Fitting an antibody to a GntR-type helix-turn-helix domain

At the centre of this site sat an arginine, its positive charge on a helix beside an aspartate and a glutamate, with aromatic residues nearby. The target was an HTH gntR-type domain-containing protein, and the binder an antibody Fv. All the structures and binding effects here came from computation, not experiment.

The target sequence was: MVPTEGNTVPPRYRYEQIADDLAERIASGEFAPGSKLPSRRELIEHYGVTEPVIDRAMQILRIKGITETLPGVGVFVAE

The starting antibody was: VH: EVQLVESGGGLVQPGGSLRLSCAASGLTLSNYYMSWVRQAPGKGLEWVSVFENENIKKNADSVKGRFTISRDNSKNTLYLQMNSLRAEDTAVYYCARGKGSSALDVWGQGTTVTVSS VL: DIQMTQSPSSLSASVGDRVTITCRASQSKYGSRNWYQQKPGKAPKLLIYAASKLESGVPSRFSGSGSGTDFTLTISSLQPEDFAIYYCQEYYFLKSIYTFGPGTKVDIK

Predicted structure:
Amino acid sequence: MVPTEGNTVPPRYRYEQIADDLAERIASGEFAPGSKLPSRRELIEHYGVTEPVIDRAMQILRIKGITETLPGVGVFVAE
Amino acid sequence: EVQLVESGGGLVQPGGSLRLSCAASGLTLSNYYMSWVRQAPGKGLEWVSVFENENIKKNADSVKGRFTISRDNSKNTLYLQMNSLRAEDTAVYYCARGKGSSALDVWGQGTTVTVSS
Amino acid sequence: DIQMTQSPSSLSASVGDRVTITCRASQSKYGSRNWYQQKPGKAPKLLIYAASKLESGVPSRFSGSGSGTDFTLTISSLQPEDFAIYYCQEYYFLKSIYTFGPGTKVDIK
Repeated sequence: MVPTEGNTVPPRYRYEQIADDLAERIASGEFAPGSKLPSRRELIEHYGVTEPVIDRAMQILRIKGITETLPGVGVFVAE
Repeated sequence: EVQLVESGGGLVQPGGSLRLSCAASGLTLSNYYMSWVRQAPGKGLEWVSVFENENIKKNADSVKGRFTISRDNSKNTLYLQMNSLRAEDTAVYYCARGKGSSALDVWGQGTTVTVSS
Repeated sequence: DIQMTQSPSSLSASVGDRVTITCRASQSKYGSRNWYQQKPGKAPKLLIYAASKLESGVPSRFSGSGSGTDFTLTISSLQPEDFAIYYCQEYYFLKSIYTFGPGTKVDIK
């Protein structure tokens, strides 16, 4: 993966930064395919943000196909 | 070629201060999570501080309140401000780049801090 | 809080030997497990990340395994350049804490 450098990087919202961070942890194998991600509460605690911020970050990952949500069970890294 | 070069170490008396620098070349620091890790003479590795982003910076309990990690993106340089130094802070200090934030895949050569009367 | 142990603390081995080093975390939830090699006077070098993934440029004789609180580094056939100190490391996601094991010295027998 080639880092983004040498360009002006526009300001990013916290939820975008969090989504990128989680995506990188998934790509590196910290969270393995098919495994359950930390809960919403755990993510709020780790990142020090509010619930809507985490919800927006997770929506980005879901839309990109990086995660899958099983209602009532949790959010999982896509296979 | 990717390089991290630490500097700013030296001999300092207890209670003194030093600022360590980690200059990066071949990578843009703002794209990576960065840590300071130290190693006392003849001892193991001890994580000191991490700069994940502007909102997430953490220190080990042993240095909390005394050390401050910071980054200057225009200079592509990571800093560790060390205040109220103690003899137990004597160590080689390494700057290290995070791989997915959890593993440290690029290390500098280290800079030596000696805290002694 | 989070503490790690490594065993053995040191060992002597011959070229060609199979070496296994074990690391135990006191507790962990959502963490990555990494292994480093350090030779005298040098910075540590990443060998294994995410418990079992081999870092680029690291020989295939190195492998990692384990889950939960226990994980291992194995060198299948020890080479002269493998005599070093080996450290395990865990990142504890919930607290953003990095913890290193105390190290295992591998010496020539």

Numbering runs sequentially along each chain. Antibody residues are called heavy or light, and all others are the target's. At the start, the heavy chain met helical Asp21 and that arginine, Arg25, while the light chain covered the loop residues Gly29 to Phe31, Leu37 and Pro38, and the helix bearing Glu42 and His46.

The first variant changed heavy asparagine 31 to glycine, tyrosine 33 to asparagine and serine 102 to glycine. The tyrosine had packed and hydrogen-bonded against Asp21, while the others grazed Pro3 to Glu5 and Glu30, respectively. It was predicted to underperform the starting design by far. No reliable pose emerged; shorter side chains and a looser backbone may both have contributed.

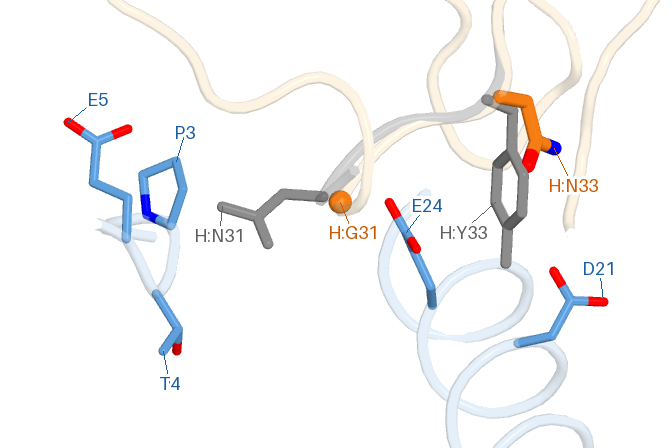
Heavy asparagine 31 to glycine and tyrosine 33 to asparagine, overlaid on the earlier pose near Pro3, Asp21 and Glu24, with old side chains gray, new ones orange and target residues blue. Only one of the repeated predictions is pictured each time, with dashes for its possible hydrogen bonds; the discussion ignores those that don't recur across predictions.

Consider heavy leucine 27 to tryptophan, at a CDR-H1 position with no lasting target contact. Predicted affinity was essentially neither raised nor lowered. The tryptophan found no steady partner either, and the leucine stayed.

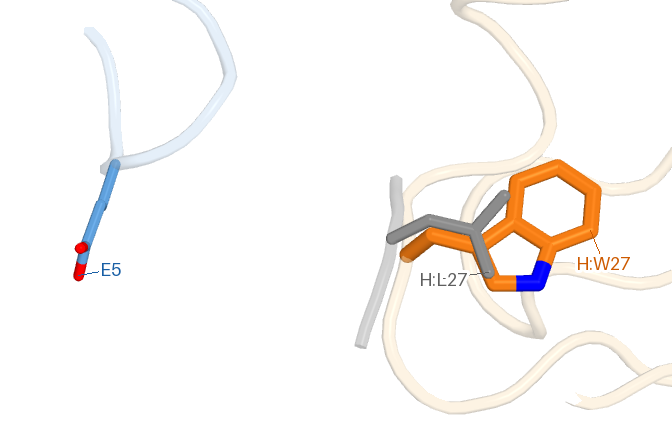
Heavy leucine 27 to tryptophan, with Glu5.

Next came heavy tyrosine 32 to phenylalanine, with light tyrosine 30 to leucine and phenylalanine 93 to histidine. Heavy Tyr32 only brushed Pro3. Light Tyr30 lay against Phe31, Leu37 and Pro38 and hydrogen-bonded to Glu42, while light Phe93 nestled among Arg25, Phe31, Pro38, Leu43, His46 and Tyr47. Computed affinity was greatly diminished, and the pose uncertain. That largely hydrophobic surface probably preferred the original rings, though the substitutions were not separated.

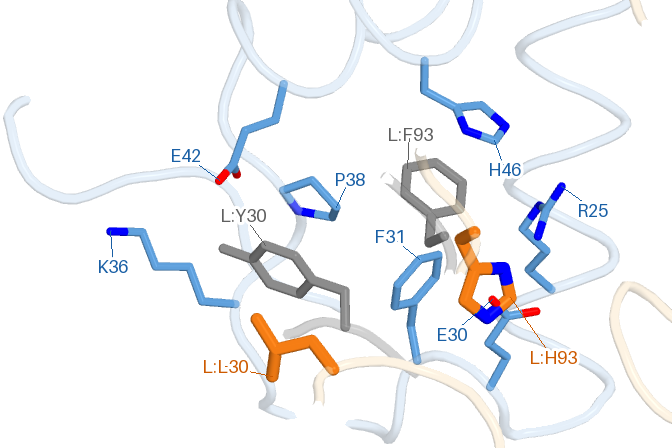
Light phenylalanine 93 to histidine and tyrosine 30 to leucine, overlaid on the earlier pose near Arg25, Phe31, Pro38 and His46.

We then looked at heavy glutamate 52 to tyrosine. This CDR-H2 glutamate formed a salt bridge with Arg25, though close to the like-charged Asp21. The prediction was reduced binding, with no dependable pose. The bridge was apparently worth more than the repulsion cost.

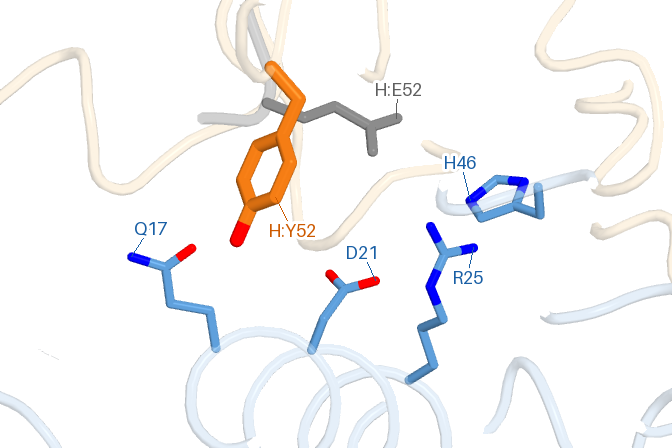
Heavy glutamate 52 to tyrosine, with Asp21 and Arg25.

Another variant carried light alanine 50 to tyrosine, where CDR-L2 rested on Gly29. It underperformed the current lead in modelled binding and could not be placed with confidence. So close an approach to the target's backbone may have left no room for a ring.

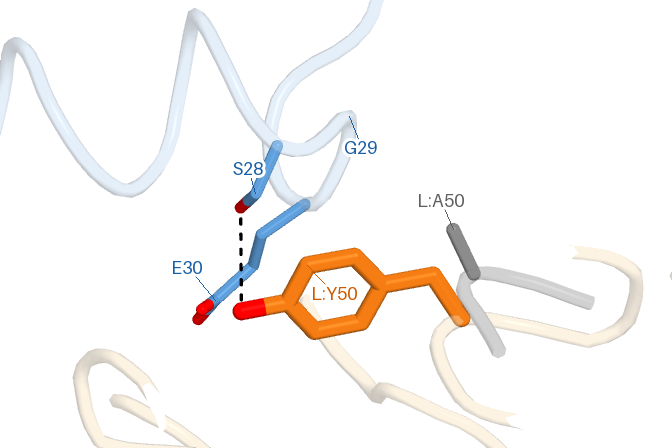
Light alanine 50 to tyrosine, with Ser28, Gly29 and Glu30.

Take heavy isoleucine 56 to serine, glycine 100 to asparagine and serine 102 to glycine, with light lysine 29 to isoleucine. The isoleucine packed on Tyr47, the lysine paired with Glu42, and the CDR-H3 residues skimmed Glu24, Ser28 and Glu30. Expected affinity fell sharply, and no clear pose remained. Giving up hydrophobic packing and a salt bridge together was a plausible cause.

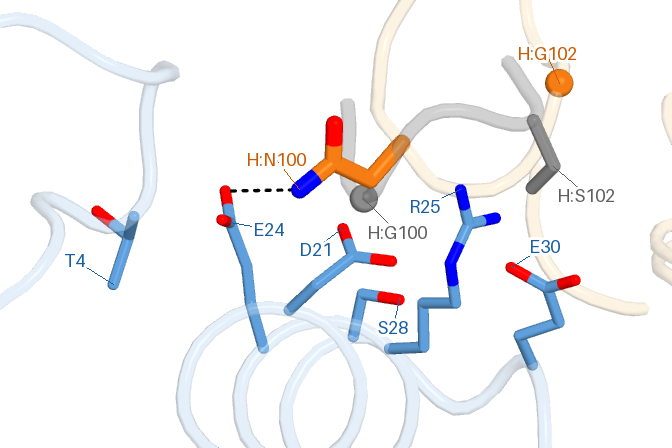
Heavy glycine 100 to asparagine and serine 102 to glycine, with Glu24, Ser28 and Glu30.

The next variant combined heavy threonine 28 to tyrosine and serine 101 to aspartate with light tyrosine 30 to valine and lysine 53 to histidine. Heavy Ser101 hydrogen-bonded to Arg25 and light Tyr30 covered the Phe31 patch; the lysine grazed Ser28 and Gly29, and the threonine had no steady partner. Predicted affinity was much diminished, without a trustworthy pose. Valine may have been too small for the patch, and aspartate unwelcome near the target's acids.

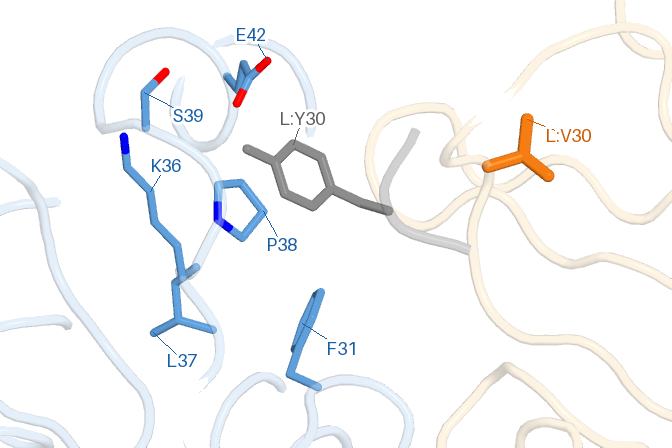
Light tyrosine 30 to valine, overlaid on the earlier pose near Phe31, Leu37, Pro38 and Glu42.

We turned to heavy tyrosine 33 to phenylalanine, with light lysine 53 to leucine and leucine 94 to phenylalanine. The old residues, respectively, hydrogen-bonded to Asp21, brushed Ser28 and Gly29, and packed on Glu42. The computed verdict was far weaker binding, with the pose unresolved. Losing the hydroxyl at Asp21 or crowding Glu42 could each have mattered.

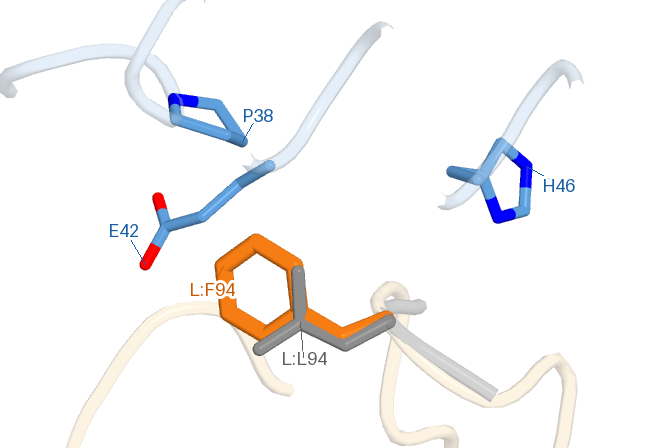
Light leucine 94 to phenylalanine, with Pro38, Glu42 and His46.

Then came heavy tyrosine 33 to lysine alone, replacing the CDR-H1 ring that leaned on and hydrogen-bonded to Asp21. This variant was predicted to outperform the starting design and became the current lead. The lysine formed salt bridges with Asp21 and Glu24. These acids, a helical turn apart, evidently suited a flexible cation despite the nearby Arg25.

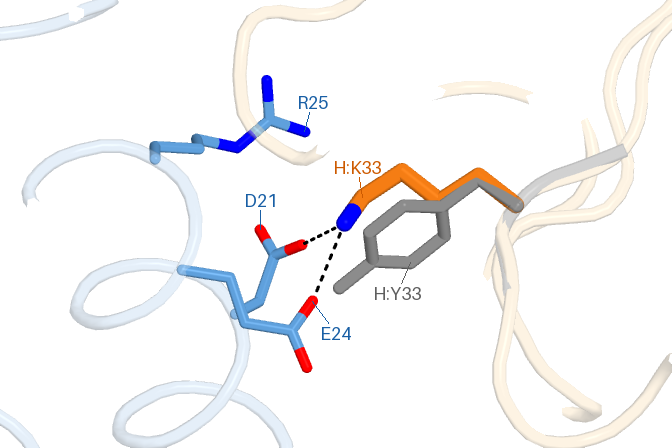
Heavy tyrosine 33 to lysine, with Asp21, Glu24 and Arg25.

Consider now heavy asparagine 53 to histidine and asparagine 55 to aspartate, with light tyrosine 30 to tryptophan and serine 96 to arginine. Heavy Asn53 had no regular contact, heavy Asn55 packed on Arg14, light Tyr30 covered its patch, and light Ser96 hydrogen-bonded to His46. Modelled affinity dropped steeply, and no convincing pose was found. The bulkier light-chain residues may not have fitted.

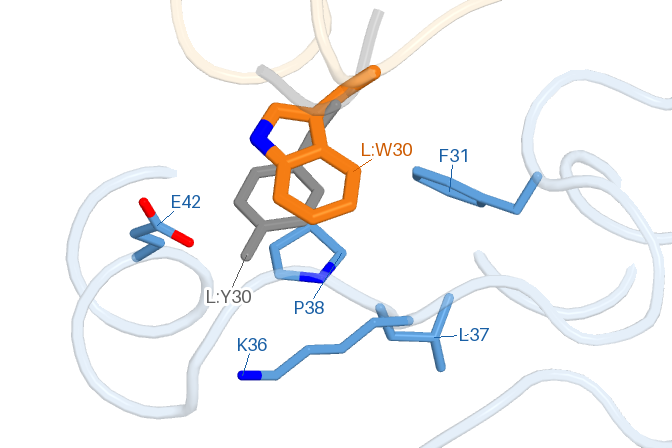
Light tyrosine 30 to tryptophan, with Phe31, Leu37, Pro38 and Glu42.

Next were heavy isoleucine 56 to leucine, with light glycine 31 to serine and glutamate 55 to glutamine. The isoleucine lay on Tyr47, the glycine grazed Glu30, and the glutamate made no steady contact. Predicted affinity improved, and this became the current lead. The leucine packed on His46, while neither new light residue engaged the target. Heavy Lys33 lost Glu24, heavy Asn55 lost Arg14, and light Tyr91 lost its hydrogen bond to Arg25, so the contacts did not readily explain the gain.

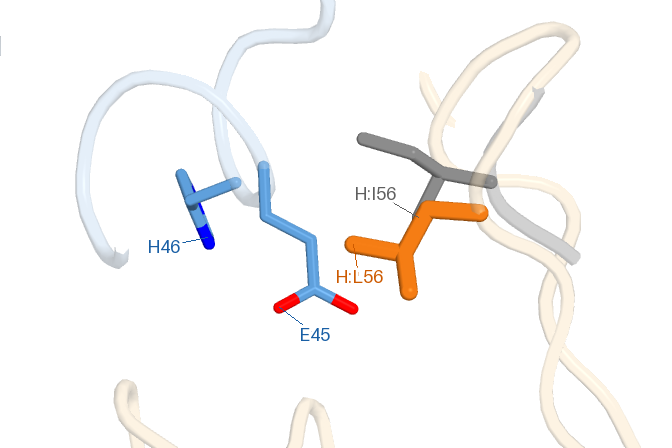
Heavy isoleucine 56 to leucine near Glu45 and His46, with the old binder overlaid on the new pose.

We looked at heavy methionine 34 to serine, alanine 103 to tyrosine and leucine 104 to phenylalanine, none previously in steady contact with the target. The prediction was enhanced binding, and all were carried forward. Of these, only the tyrosine reached the target, brushing Ser28. But the pose shifted, bringing heavy Glu52 near Asp21 and letting heavy Ser101 hydrogen-bond to Glu24, including through the backbone. The benefit was probably indirect, through reseating CDR-H3.

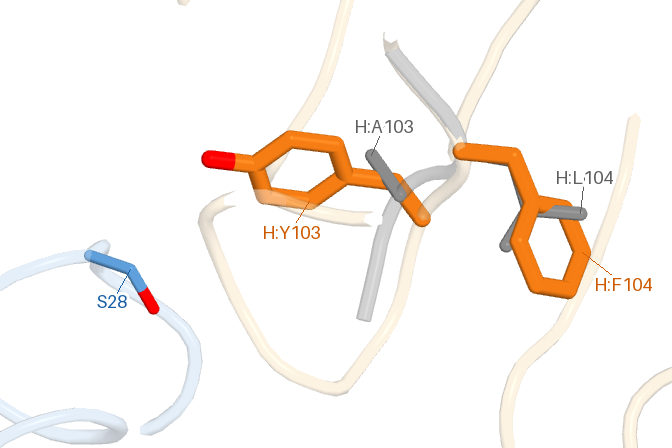
Heavy alanine 103 to tyrosine and leucine 104 to phenylalanine near Ser28, with the old binder overlaid on the new pose.

Another variant carried heavy serine 102 to alanine, with light arginine 33 to tyrosine, tyrosine 91 to histidine and serine 96 to threonine. Heavy Ser102 skimmed Glu30, and light Arg33 had no steady partner. Light Tyr91 packed on Glu30 and was again hydrogen-bonded to Arg25, while light Ser96 bonded to His46. It outperformed the current lead in predicted binding and replaced it. The histidine hydrogen-bonded to Glu30, and the alanine and light Ser32 packed there too; the threonine only grazed His46, and the new tyrosine stayed clear. A closer fit around Glu30 may have helped.

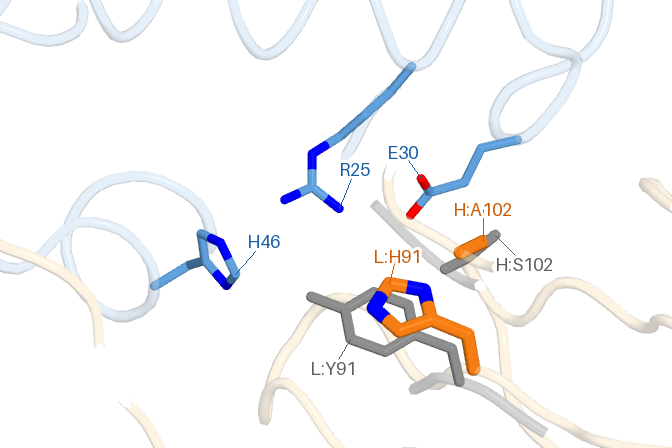
Light tyrosine 91 to histidine and heavy serine 102 to alanine, with Arg25, Glu30 and His46.

Take heavy glycine 100 to lysine, with light histidine 91 to tyrosine and threonine 96 to serine. The glycine skimmed Glu24 and Ser28, the histidine bonded to Glu30, and the threonine grazed His46. Computed affinity was lowered substantially. The lysine packed on Ser28, the tyrosine regained Arg25, and the serine merely brushed His46. Heavy Ser101 lost its bonds to Glu24, as did heavy Lys33, which had recovered that bridge. The added side chain may have disturbed them.

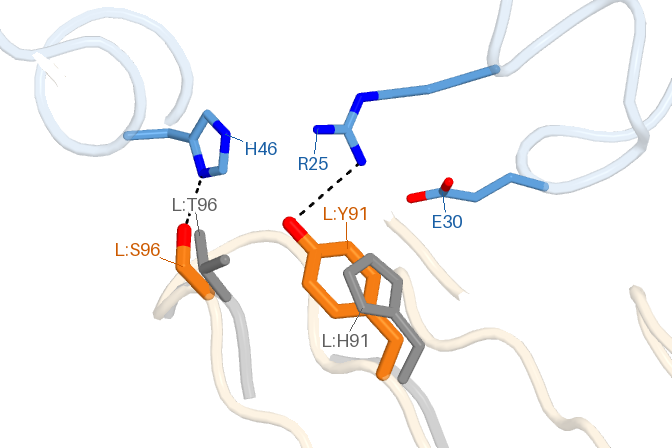
Light histidine 91 to tyrosine and threonine 96 to serine, with Arg25, Glu30 and His46.

Then came heavy lysine 33 to tyrosine, glycine 100 to lysine and alanine 102 to serine. The original lysine bridged Asp21 and Glu24, the glycine lay beside Glu24 and Ser28, and the alanine packed on Glu30. Expected affinity was severely diminished. The new lysine took over both acids, but the pose shifted: the tyrosine only brushed Arg14 and Tyr47, the serine grazed Arg25, and heavy Glu52 traded Arg25 for Arg14. Where the positive charge came from seemed to matter.

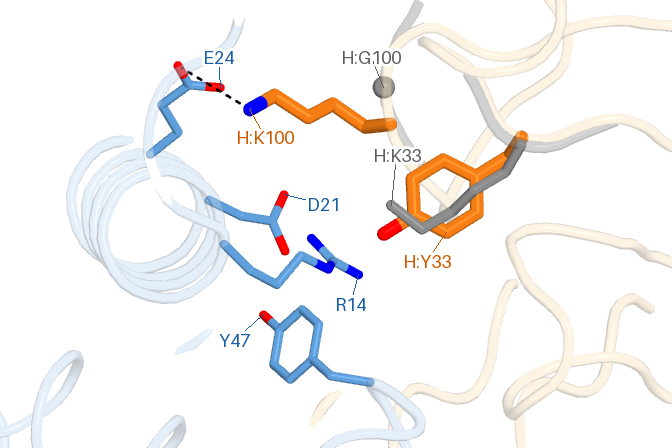
Heavy lysine 33 to tyrosine and glycine 100 to lysine near Arg14, Asp21, Glu24 and Tyr47, with the old binder overlaid on the new pose.

We looked at heavy glycine 100 to isoleucine alone, again where CDR-H3 skimmed Glu24 and Ser28. The prediction was reduced binding. The isoleucine packed on Glu24 and Arg25, and neighbours gained contacts, but Glu24 lost its salt bridge with heavy Lys33 and its backbone hydrogen bond with heavy Ser101. Every variant with a side chain here had fared worse, suggesting that glycine left room for those polar interactions.

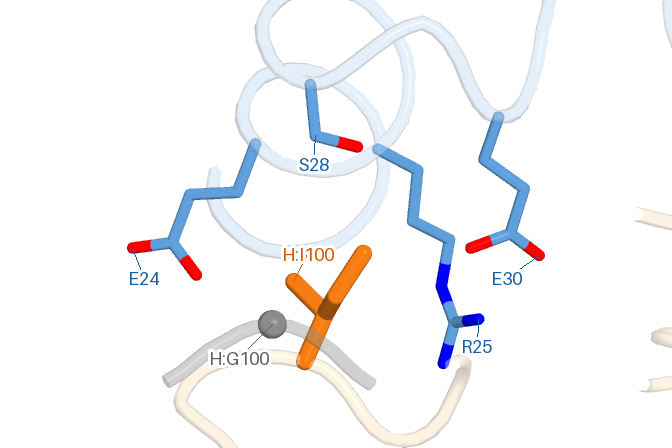
Heavy glycine 100 to isoleucine near Glu24, Arg25 and Ser28, with the old binder overlaid on the new pose.

A further variant carried heavy leucine 56 to proline and serine 101 to arginine, with light tyrosine 30 to asparagine and serine 32 to aspartate. The leucine packed on His46, heavy Ser101 held Glu24 and touched Arg25, the tyrosine covered the Phe31 patch, and light Ser32 rested on Glu30. It was predicted to fall far short of the current lead and had no settled pose. Like charges near Arg25 and Glu30, along with lost packing, were plausible reasons.

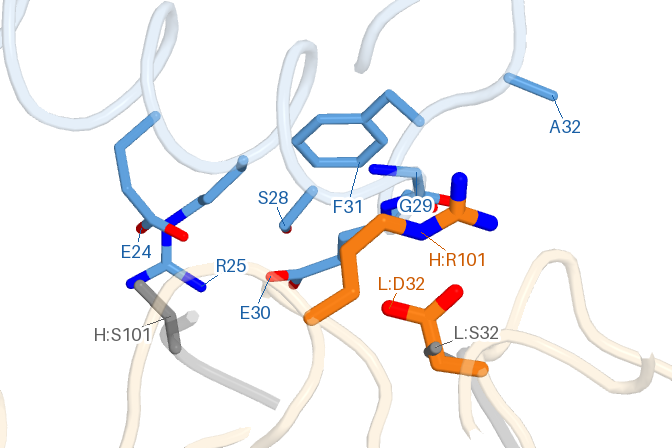
Heavy serine 101 to arginine and light serine 32 to aspartate, overlaid on the earlier pose near Glu24, Arg25 and Glu30.

The best design overall was therefore the variant that introduced light His91. Its modelled interface was confident, and its predicted binding far better than at the start.

Its sequence was: VH: EVQLVESGGGLVQPGGSLRLSCAASGLTLSNYKSSWVRQAPGKGLEWVSVFENENLKKNADSVKGRFTISRDNSKNTLYLQMNSLRAEDTAVYYCARGKGSAYFDVWGQGTTVTVSS VL: DIQMTQSPSSLSASVGDRVTITCRASQSKYSSYNWYQQKPGKAPKLLIYAASKLQSGVPSRFSGSGSGTDFTLTISSLQPEDFAIYYCQEHYFLKTIYTFGPGTKVDIK

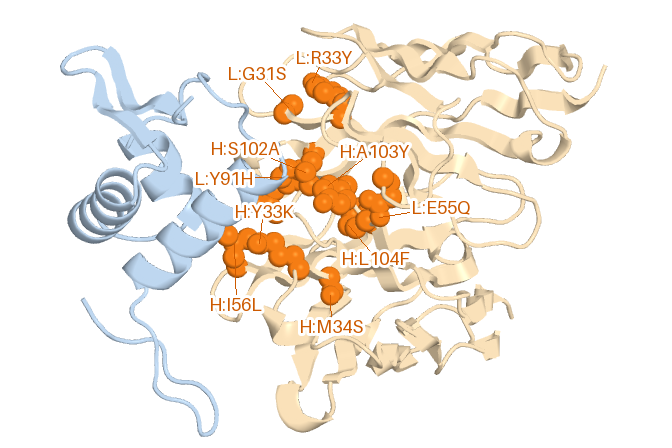
The whole final complex, with the target pale blue, the binder pale orange and side chains that differ from the start as orange spheres.

What did this target want? On the helix bearing Arg25, the predictions favored complementary charges: lysine at heavy 33 for Asp21 and Glu24, and glutamate at heavy 52 for the arginine. They favored glycine at heavy 100, beside a serine at heavy 101 that hydrogen-bonded to Glu24, and a small alanine at light 50 against Gly29.

Other preferences rested on grouped substitutions and were less certain. The predictions favored tyrosine at light 30 and phenylalanine at light 93 over the surface around Phe31 and Pro38, leucines at heavy 56 and light 94 near His46, and histidine at light 91 with alanine at heavy 102 around Glu30. They argued against bulk where the backbones came close, added like charges, and extra packing bought at the expense of the bonds to Glu24.